Student: The target is the divalent-cation tolerance protein CutA, from the Terrabacteria group: MGHLQVIVSIDSREGAERIARALVEARLVACFQVLGPMRSIYRWKGEIEQADEWLCLAKTTTERFDELRERLVVLHPYDNPEIIATPIVAGHADYLQWITTETAPTVRS

The starting antibody Fv, numbered sequentially along each chain, is: VH: QVQLVESGGGVVQPGRSLRLSCAASGFVVELQNIHWVRQTPDRGLEWVAIIEAEEGKKFYADSVKGRFTISRDNYKNTLYLQMNSLRAEDTAVYFCARERRFGPHWTGIAYWGQGTLVTVSS VL: DIQMTQSPSTLSASVGDRVTITCRASQSISNELAWYQQKPGKAPKLLIYKASFLQTGVPSRFSGSGSGTEFTLTISGLQPDDFVTYYCLQDYNLFTFGQGTKVEIK

The predicted pose of the binder on its target:
Amino acid sequence: MGHLQVIVSIDSREGAERIARALVEARLVACFQVLGPMRSIYRWKGEIEQADEWLCLAKTTTERFDELRERLVVLHPYDNPEIIATPIVAGHADYLQWITTETAPTVRS
Amino acid sequence: QVQLVESGGGVVQPGRSLRLSCAASGFVVELQNIHWVRQTPDRGLEWVAIIEAEEGKKFYADSVKGRFTISRDNYKNTLYLQMNSLRAEDTAVYFCARERRFGPHWTGIAYWGQGTLVTVSS
Amino acid sequence: DIQMTQSPSTLSASVGDRVTITCRASQSISNELAWYQQKPGKAPKLLIYKASFLQTGVPSRFSGSGSGTEFTLTISGLQPDDFVTYYCLQDYNLFTFGQGTKVEIK
Repeated sequence: MGHLQVIVSIDSREGAERIARALVEARLVACFQVLGPMRSIYRWKGEIEQADEWLCLAKTTTERFDELRERLVVLHPYDNPEIIATPIVAGHADYLQWITTETAPTVRS
Repeated sequence: QVQLVESGGGVVQPGRSLRLSCAASGFVVELQNIHWVRQTPDRGLEWVAIIEAEEGKKFYADSVKGRFTISRDNYKNTLYLQMNSLRAEDTAVYFCARERRFGPHWTGIAYWGQGTLVTVSS
Repeated sequence: DIQMTQSPSTLSASVGDRVTITCRASQSISNELAWYQQKPGKAPKLLIYKASFLQTGVPSRFSGSGSGTEFTLTISGLQPDDFVTYYCLQDYNLFTFGQGTKVEIK
């Protein structure tokens, strides 16, 4: 059972919190942490641009990631959102088990 | 996948009212800038109205201001165009259309429905 | 109120030609102009936004240029599917489409 930290960014705190609630309720993430504001600096069409955004960190499993990503694409206001995952290579065992437990589907069809 | 499906078009007499609907799927309407755009063979494309993301500020073309109202129902994920005091020149195909967001950048009106025909005739 | 004047209204050309369509704004709109393609019976398709940026999935034979009051869409090496209608749209202050340009086969 692999555990993932998923990184998402968005330009609205209210939007980030709406996404967080929906994903936790759907058991696609165990938590969805909203940090910010942050200043994003990036290259866009040959120019250096900036925007204020909120950084979101979610905890989930490799088994849930594809469904999480599909749901995020619907919920996220960007047409090309940052949705990237990094493996959690080690952690406190009870915390890792909690991620697994809270992302287990409760009903399957 | 992003879809917009307009409905509610039809034939009506001048002075009457009609409400168009735009059912959206694949995105949350509250988070997007969404427009009504209409088209006739002789006048081409004409922008009608916008409702902006989040706070939902509304803006209208001068030709419809005071007669048309754009709105949304975030629970049903649907937009509306209430058209009052209809005139013959309002005869057109009405499109619902959504702006694209690439990261924090709005990059133009990129997603369109197939349109619904409104005919205003006596 | 910003008026957009698009020219020509109709353009005759052959497959392989380079053509240019022009839009003029009644006041400066910076780079806030988009170009659309529309095939008969279909919704408009976004080609270019912010005067010069190619929308994802649009062939590189389409290019846009200009700023301020004068803007051009250039199609290099016309293909059979390009003989359709094109519109500009300003989005600097509210939204105004140009009148359209129909590109016809010579």

Where do they meet?

Tutor: The heavy-chain CDR-H3 loop lies against the target's strand residues Tyr42 and Trp44 and its Pro77 to Asn80 loop, with acidic residues nearby. The light chain reaches target Lys45. Every structure and binding outcome here is computed rather than measured.

Student: Would tryptophan in place of heavy-chain His105 be expected to raise or lower predicted binding?

Tutor: Lower it, most likely, so the starting design stays the parent, our best so far. The histidine hydrogen-bonds to target Tyr42 and rests against Trp44 and Glu49. Tryptophan may be too bulky, though the variant has no reliable modelled placement to show it.

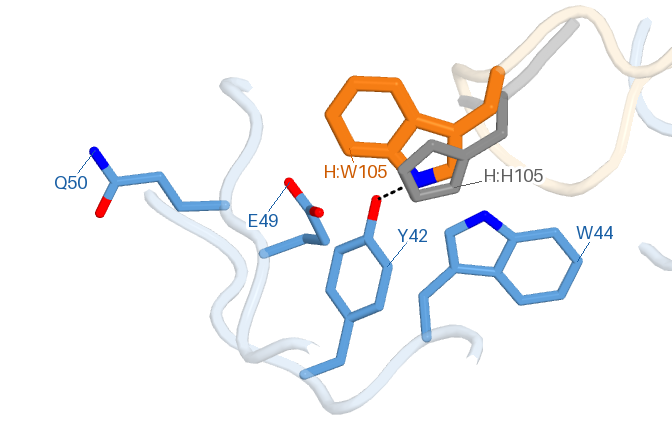
Tryptophan in place of heavy-chain His105 near target Tyr42, Trp44 and Glu49, with the old side chain gray, the new orange and target residues blue. These views use one predicted model apiece and draw its polar contacts as dashes; the text follows the consensus of the predictions, so the two can differ.

Student: Take lysine in place of heavy-chain Arg100, tryptophan in place of Pro104 and methionine in place of His105, plus tryptophan in place of light-chain Phe53. Say whether they raise predicted binding.

Tutor: They don't; they lower it sharply. The parent's Pro104 and His105 both sit against target Tyr42, so that fit may suffer. With an uncertain complex and simultaneous changes, no single substitution takes the blame.

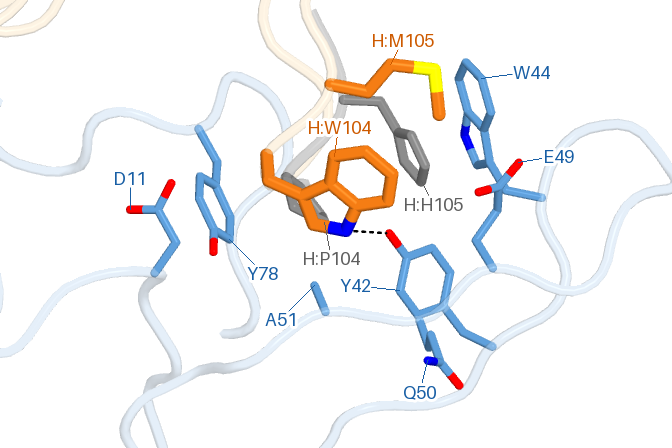
Tryptophan in place of heavy-chain Pro104 and methionine in place of His105, near target Tyr42, Trp44 and Ala51.

Student: Is tyrosine in place of heavy-chain Arg100 predicted to make a weaker binder?

Tutor: No, a stronger one in the prediction, and it becomes the parent. Both side chains lie against target Asp79, so the contacts don't explain the gain.

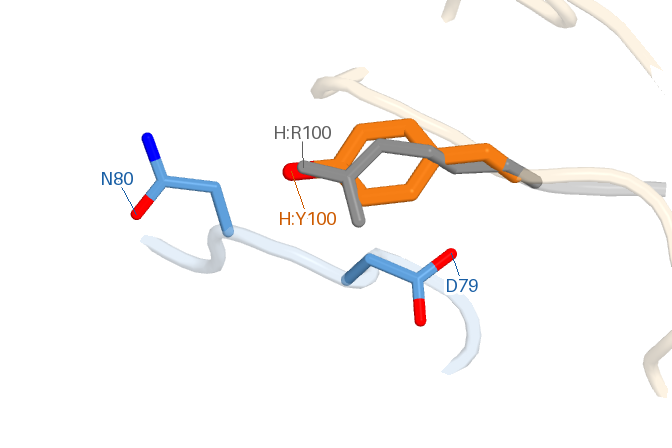
Tyrosine in place of heavy-chain Arg100, beside target Asp79 and Asn80.

Student: Tell me plainly whether tyrosine in place of heavy-chain Arg101 helps or harms.

Tutor: It harms predicted binding. Backbone hydrogen bonds to target Asp79 survive, but neutral tyrosine cannot keep the salt bridge to Asp11. That suggests this position needs a positive charge.

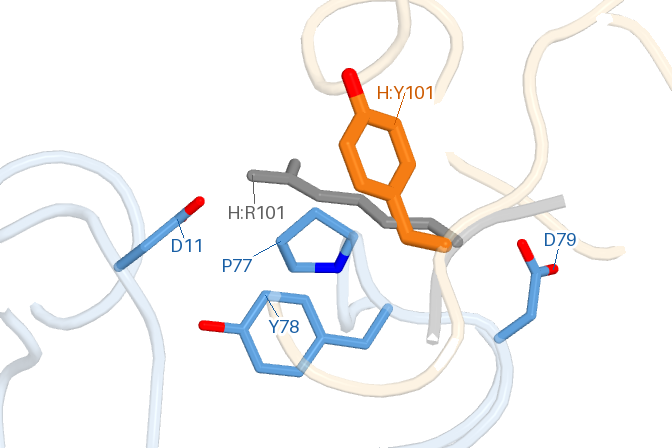
Tyrosine in place of heavy-chain Arg101, near target Asp11, Tyr78 and Asp79.

Student: Rank arginine in place of heavy-chain Gly103 against the parent.

Tutor: The variant is predicted to bind far more strongly and becomes the parent. Glycine only grazes target Tyr78. Arginine lies along Tyr42 and Tyr78 and forms a salt bridge with Glu53, apparently filling unused space while pairing with an acid.

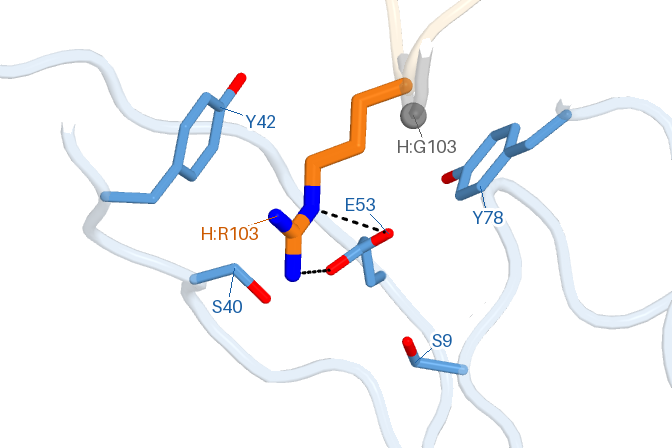
Arginine in place of heavy-chain Gly103, among target Tyr42, Glu53 and Tyr78.

Student: What should we expect from arginine in place of heavy-chain Tyr100, isoleucine in place of Phe102 and glutamate in place of His105, with methionine in place of light-chain Phe53?

Tutor: Much lower predicted binding, with no trustworthy arrangement of the complex. This undoes the earlier gain at position 100, removes a ring from target Trp44 and may bring an acid near target Glu49. Any of these could contribute.

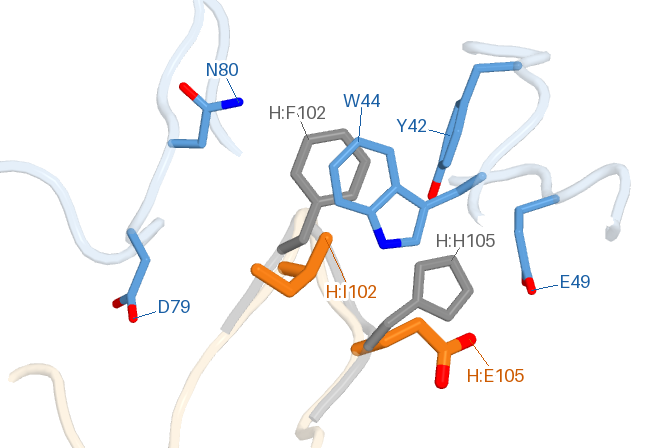
Glutamate in place of heavy-chain His105 and isoleucine in place of Phe102, near target Tyr42, Trp44 and Glu49.

Student: In the heavy chain, take alanine in place of Gln32, serine in place of Glu52, and lysine in place of both Arg101 and Arg103. Does predicted binding rise?

Tutor: It doesn't; it falls. The lysines keep the salt bridges to target Asp11 and Glu53, and position 52 has no lasting contact either way. Alanine loses the hydrogen bond to target Pro77's backbone, but this round cannot isolate the cause.

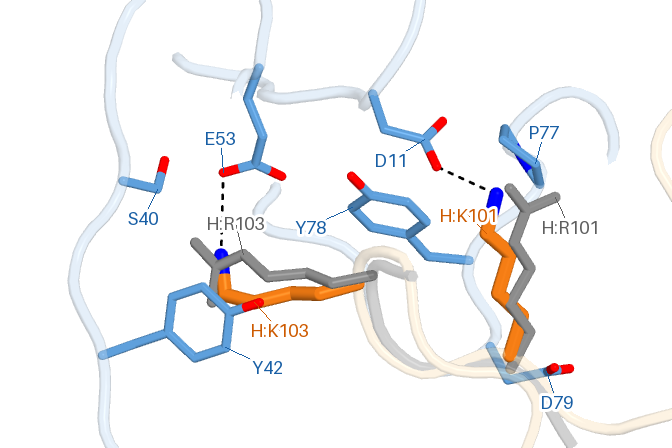
Lysine in place of heavy-chain Arg101 and Arg103, near target Asp11, Glu53 and Tyr78.

Student: Is computed binding weaker with leucine in place of both heavy-chain Val28 and Gln32, tyrosine in place of Glu99 and proline in place of Tyr111?

Tutor: Yes, far weaker, as modelled. Leu28 sits more snugly against target Val74 and Leu75, but the hydrogen bonds from Gln32 to target Pro77 and from Tyr111 to target Asp79 vanish. Proline might also distort the loop's base.

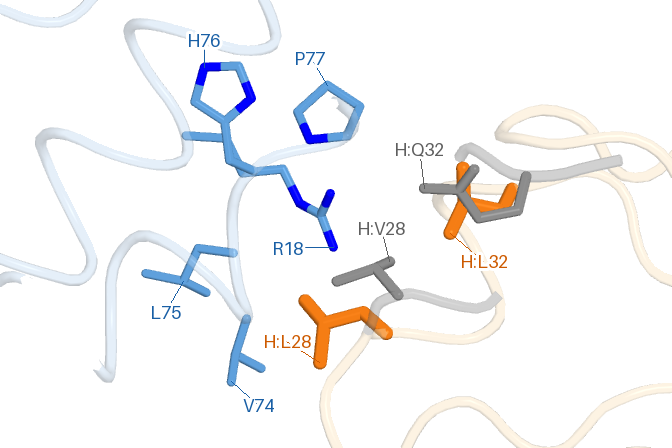
Leucine in place of heavy-chain Val28 and Gln32, near target Val74, Leu75 and Pro77.

Student: Does leucine in place of heavy-chain Phe102 help or harm?

Tutor: It harms predicted binding badly. Leucine still meets target Trp44 but no longer Asn80, while heavy-chain residues 103 to 105 each lose some packing. The flat aromatic ring probably helps seat the whole loop tip.

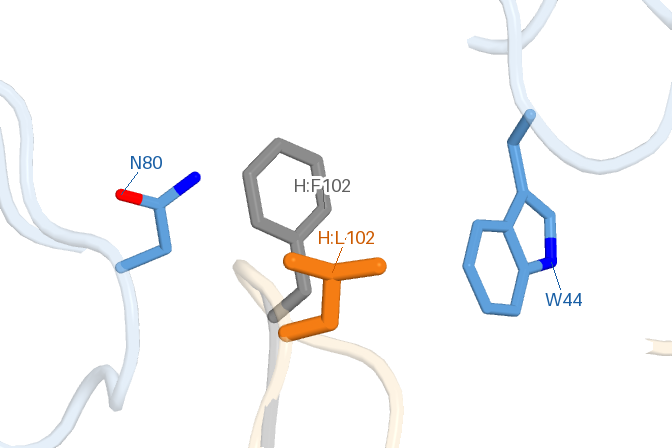
Leucine in place of heavy-chain Phe102, beside target Trp44 and Asn80.

Student: Which is expected to bind more strongly, the parent or a variant with threonine in place of heavy-chain Glu55?

Tutor: Neither; the predictions look equivalent, and the parent stays. That fits, since neither side chain makes lasting contact with the target.

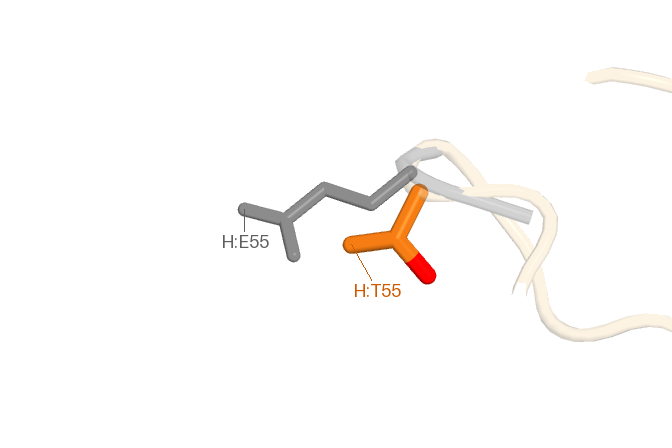
Threonine in place of heavy-chain Glu55, with no target residue close enough to draw.

Student: Would methionine in place of heavy-chain Gln32 raise or lower predicted binding?

Tutor: It is expected to leave binding unchanged, so we keep glutamine. Methionine gives up the hydrogen bond to target Pro77 and merely brushes Pro77 and Asp79. That bond seems dispensable, making it a doubtful explanation for the earlier losses.

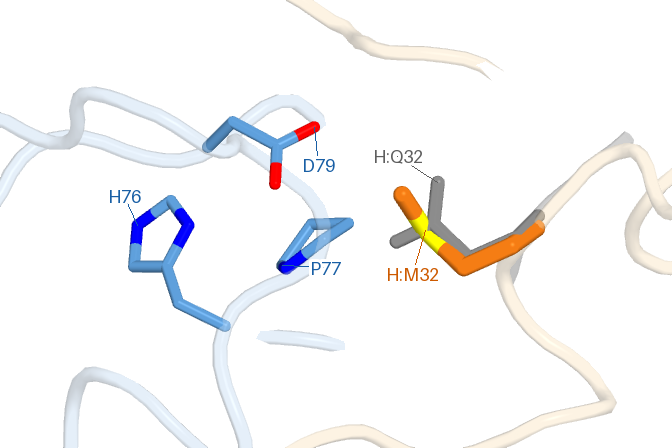
Methionine in place of heavy-chain Gln32, near target Pro77 and Asp79.

Student: Take valine in place of heavy-chain Leu31 and lysine in place of Arg101, with isoleucine in place of light-chain Tyr49 and aspartate in place of Asn93. Say whether they raise predicted binding.

Tutor: They do, and all four enter the parent. Val31 stays against target Pro77 and Ile49 against Lys45, while Asp93 makes no steady contact. Lys101 keeps the bridge to target Asp11 and adds contact with Tyr78, and heavy-chain Glu54 pairs with target Arg18. The credit belongs to the set.

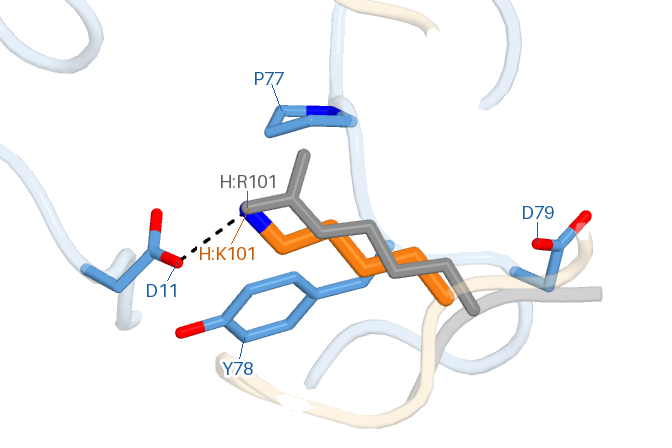
Lysine in place of heavy-chain Arg101, near target Asp11, Pro77, Tyr78 and Asp79.

Student: Does asparagine in place of heavy-chain Arg98 weaken modelled binding?

Tutor: Yes, the prediction is weaker. Arginine forms a salt bridge with target Asp79, whereas the shorter, neutral asparagine falls out of contact. Both reach and charge probably matter.

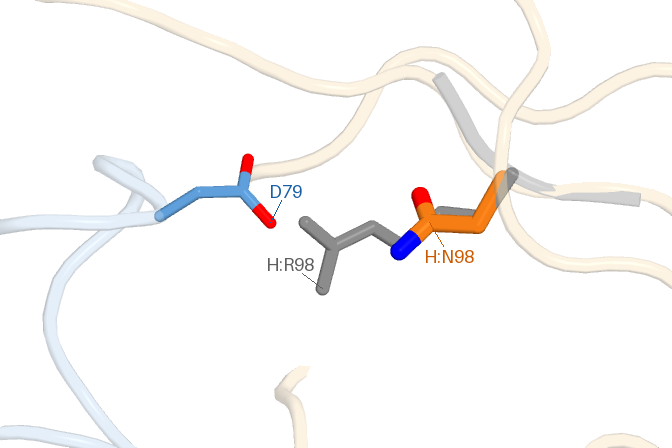
Asparagine in place of heavy-chain Arg98, near target Asp79.

Student: Does methionine in place of light-chain Phe53 help or harm?

Tutor: Neither, really; predicted binding is level and the parent stands. Both lie against target Lys45, so a ring seems unnecessary there.

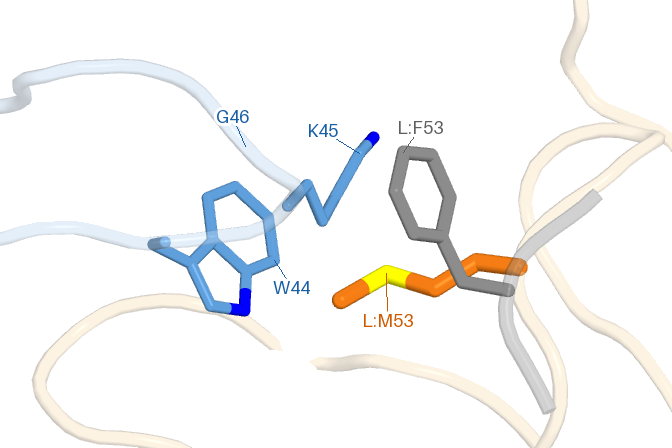
Methionine in place of light-chain Phe53, near target Trp44, Lys45 and Gly46.

Student: Rank the parent against a heavy chain with serine in place of Val28, asparagine in place of Tyr100, glutamine in place of Arg103 and tryptophan in place of His105.

Tutor: The parent is predicted to bind far more strongly. The variant's contacts cannot be modelled dependably, but it removes the charge paired with target Glu53, drops the favorable tyrosine and repeats the unfavorable tryptophan. Their shares cannot be separated.

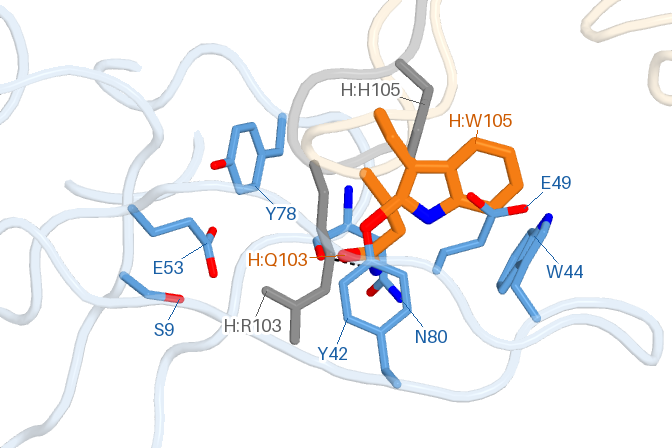
Tryptophan in place of heavy-chain His105 and glutamine in place of Arg103, near target Tyr42, Trp44 and Glu53.

Student: Which design is best overall?

Tutor: The current parent, with heavy-chain Val31, Tyr100, Lys101 and Arg103 and light-chain Ile49 and Asp93. Its modelled interface is confident, and its predicted binding far exceeds the start's: VH: QVQLVESGGGVVQPGRSLRLSCAASGFVVEVQNIHWVRQTPDRGLEWVAIIEAEEGKKFYADSVKGRFTISRDNYKNTLYLQMNSLRAEDTAVYFCAREYKFRPHWTGIAYWGQGTLVTVSS VL: DIQMTQSPSTLSASVGDRVTITCRASQSISNELAWYQQKPGKAPKLLIIKASFLQTGVPSRFSGSGSGTEFTLTISGLQPDDFVTYYCLQDYDLFTFGQGTKVEIK

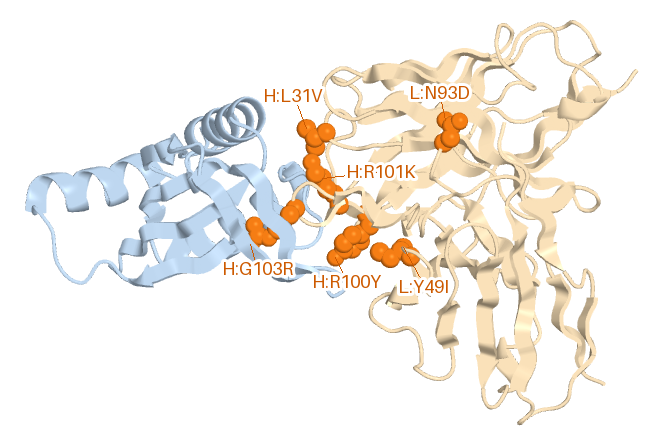
The final complex, with the target pale blue, the binder pale orange and side chains that differ from the start as orange spheres.

Student: What does this target want from a binder?

Tutor: The predictions favor positive side chains at heavy-chain positions 98, 101 and 103, facing target Asp79, Asp11 and Glu53. They also favor heavy-chain Tyr100 beside target Asp79, aromatic Phe102 against Trp44, and His105 hydrogen-bonded to Tyr42. Heavy-chain positions 32 and 55 and light-chain position 53 tolerate some change. The predictions argue against neutralizing those positive charges, trading the ring at 102 for leucine, or putting a bulky tryptophan at 105.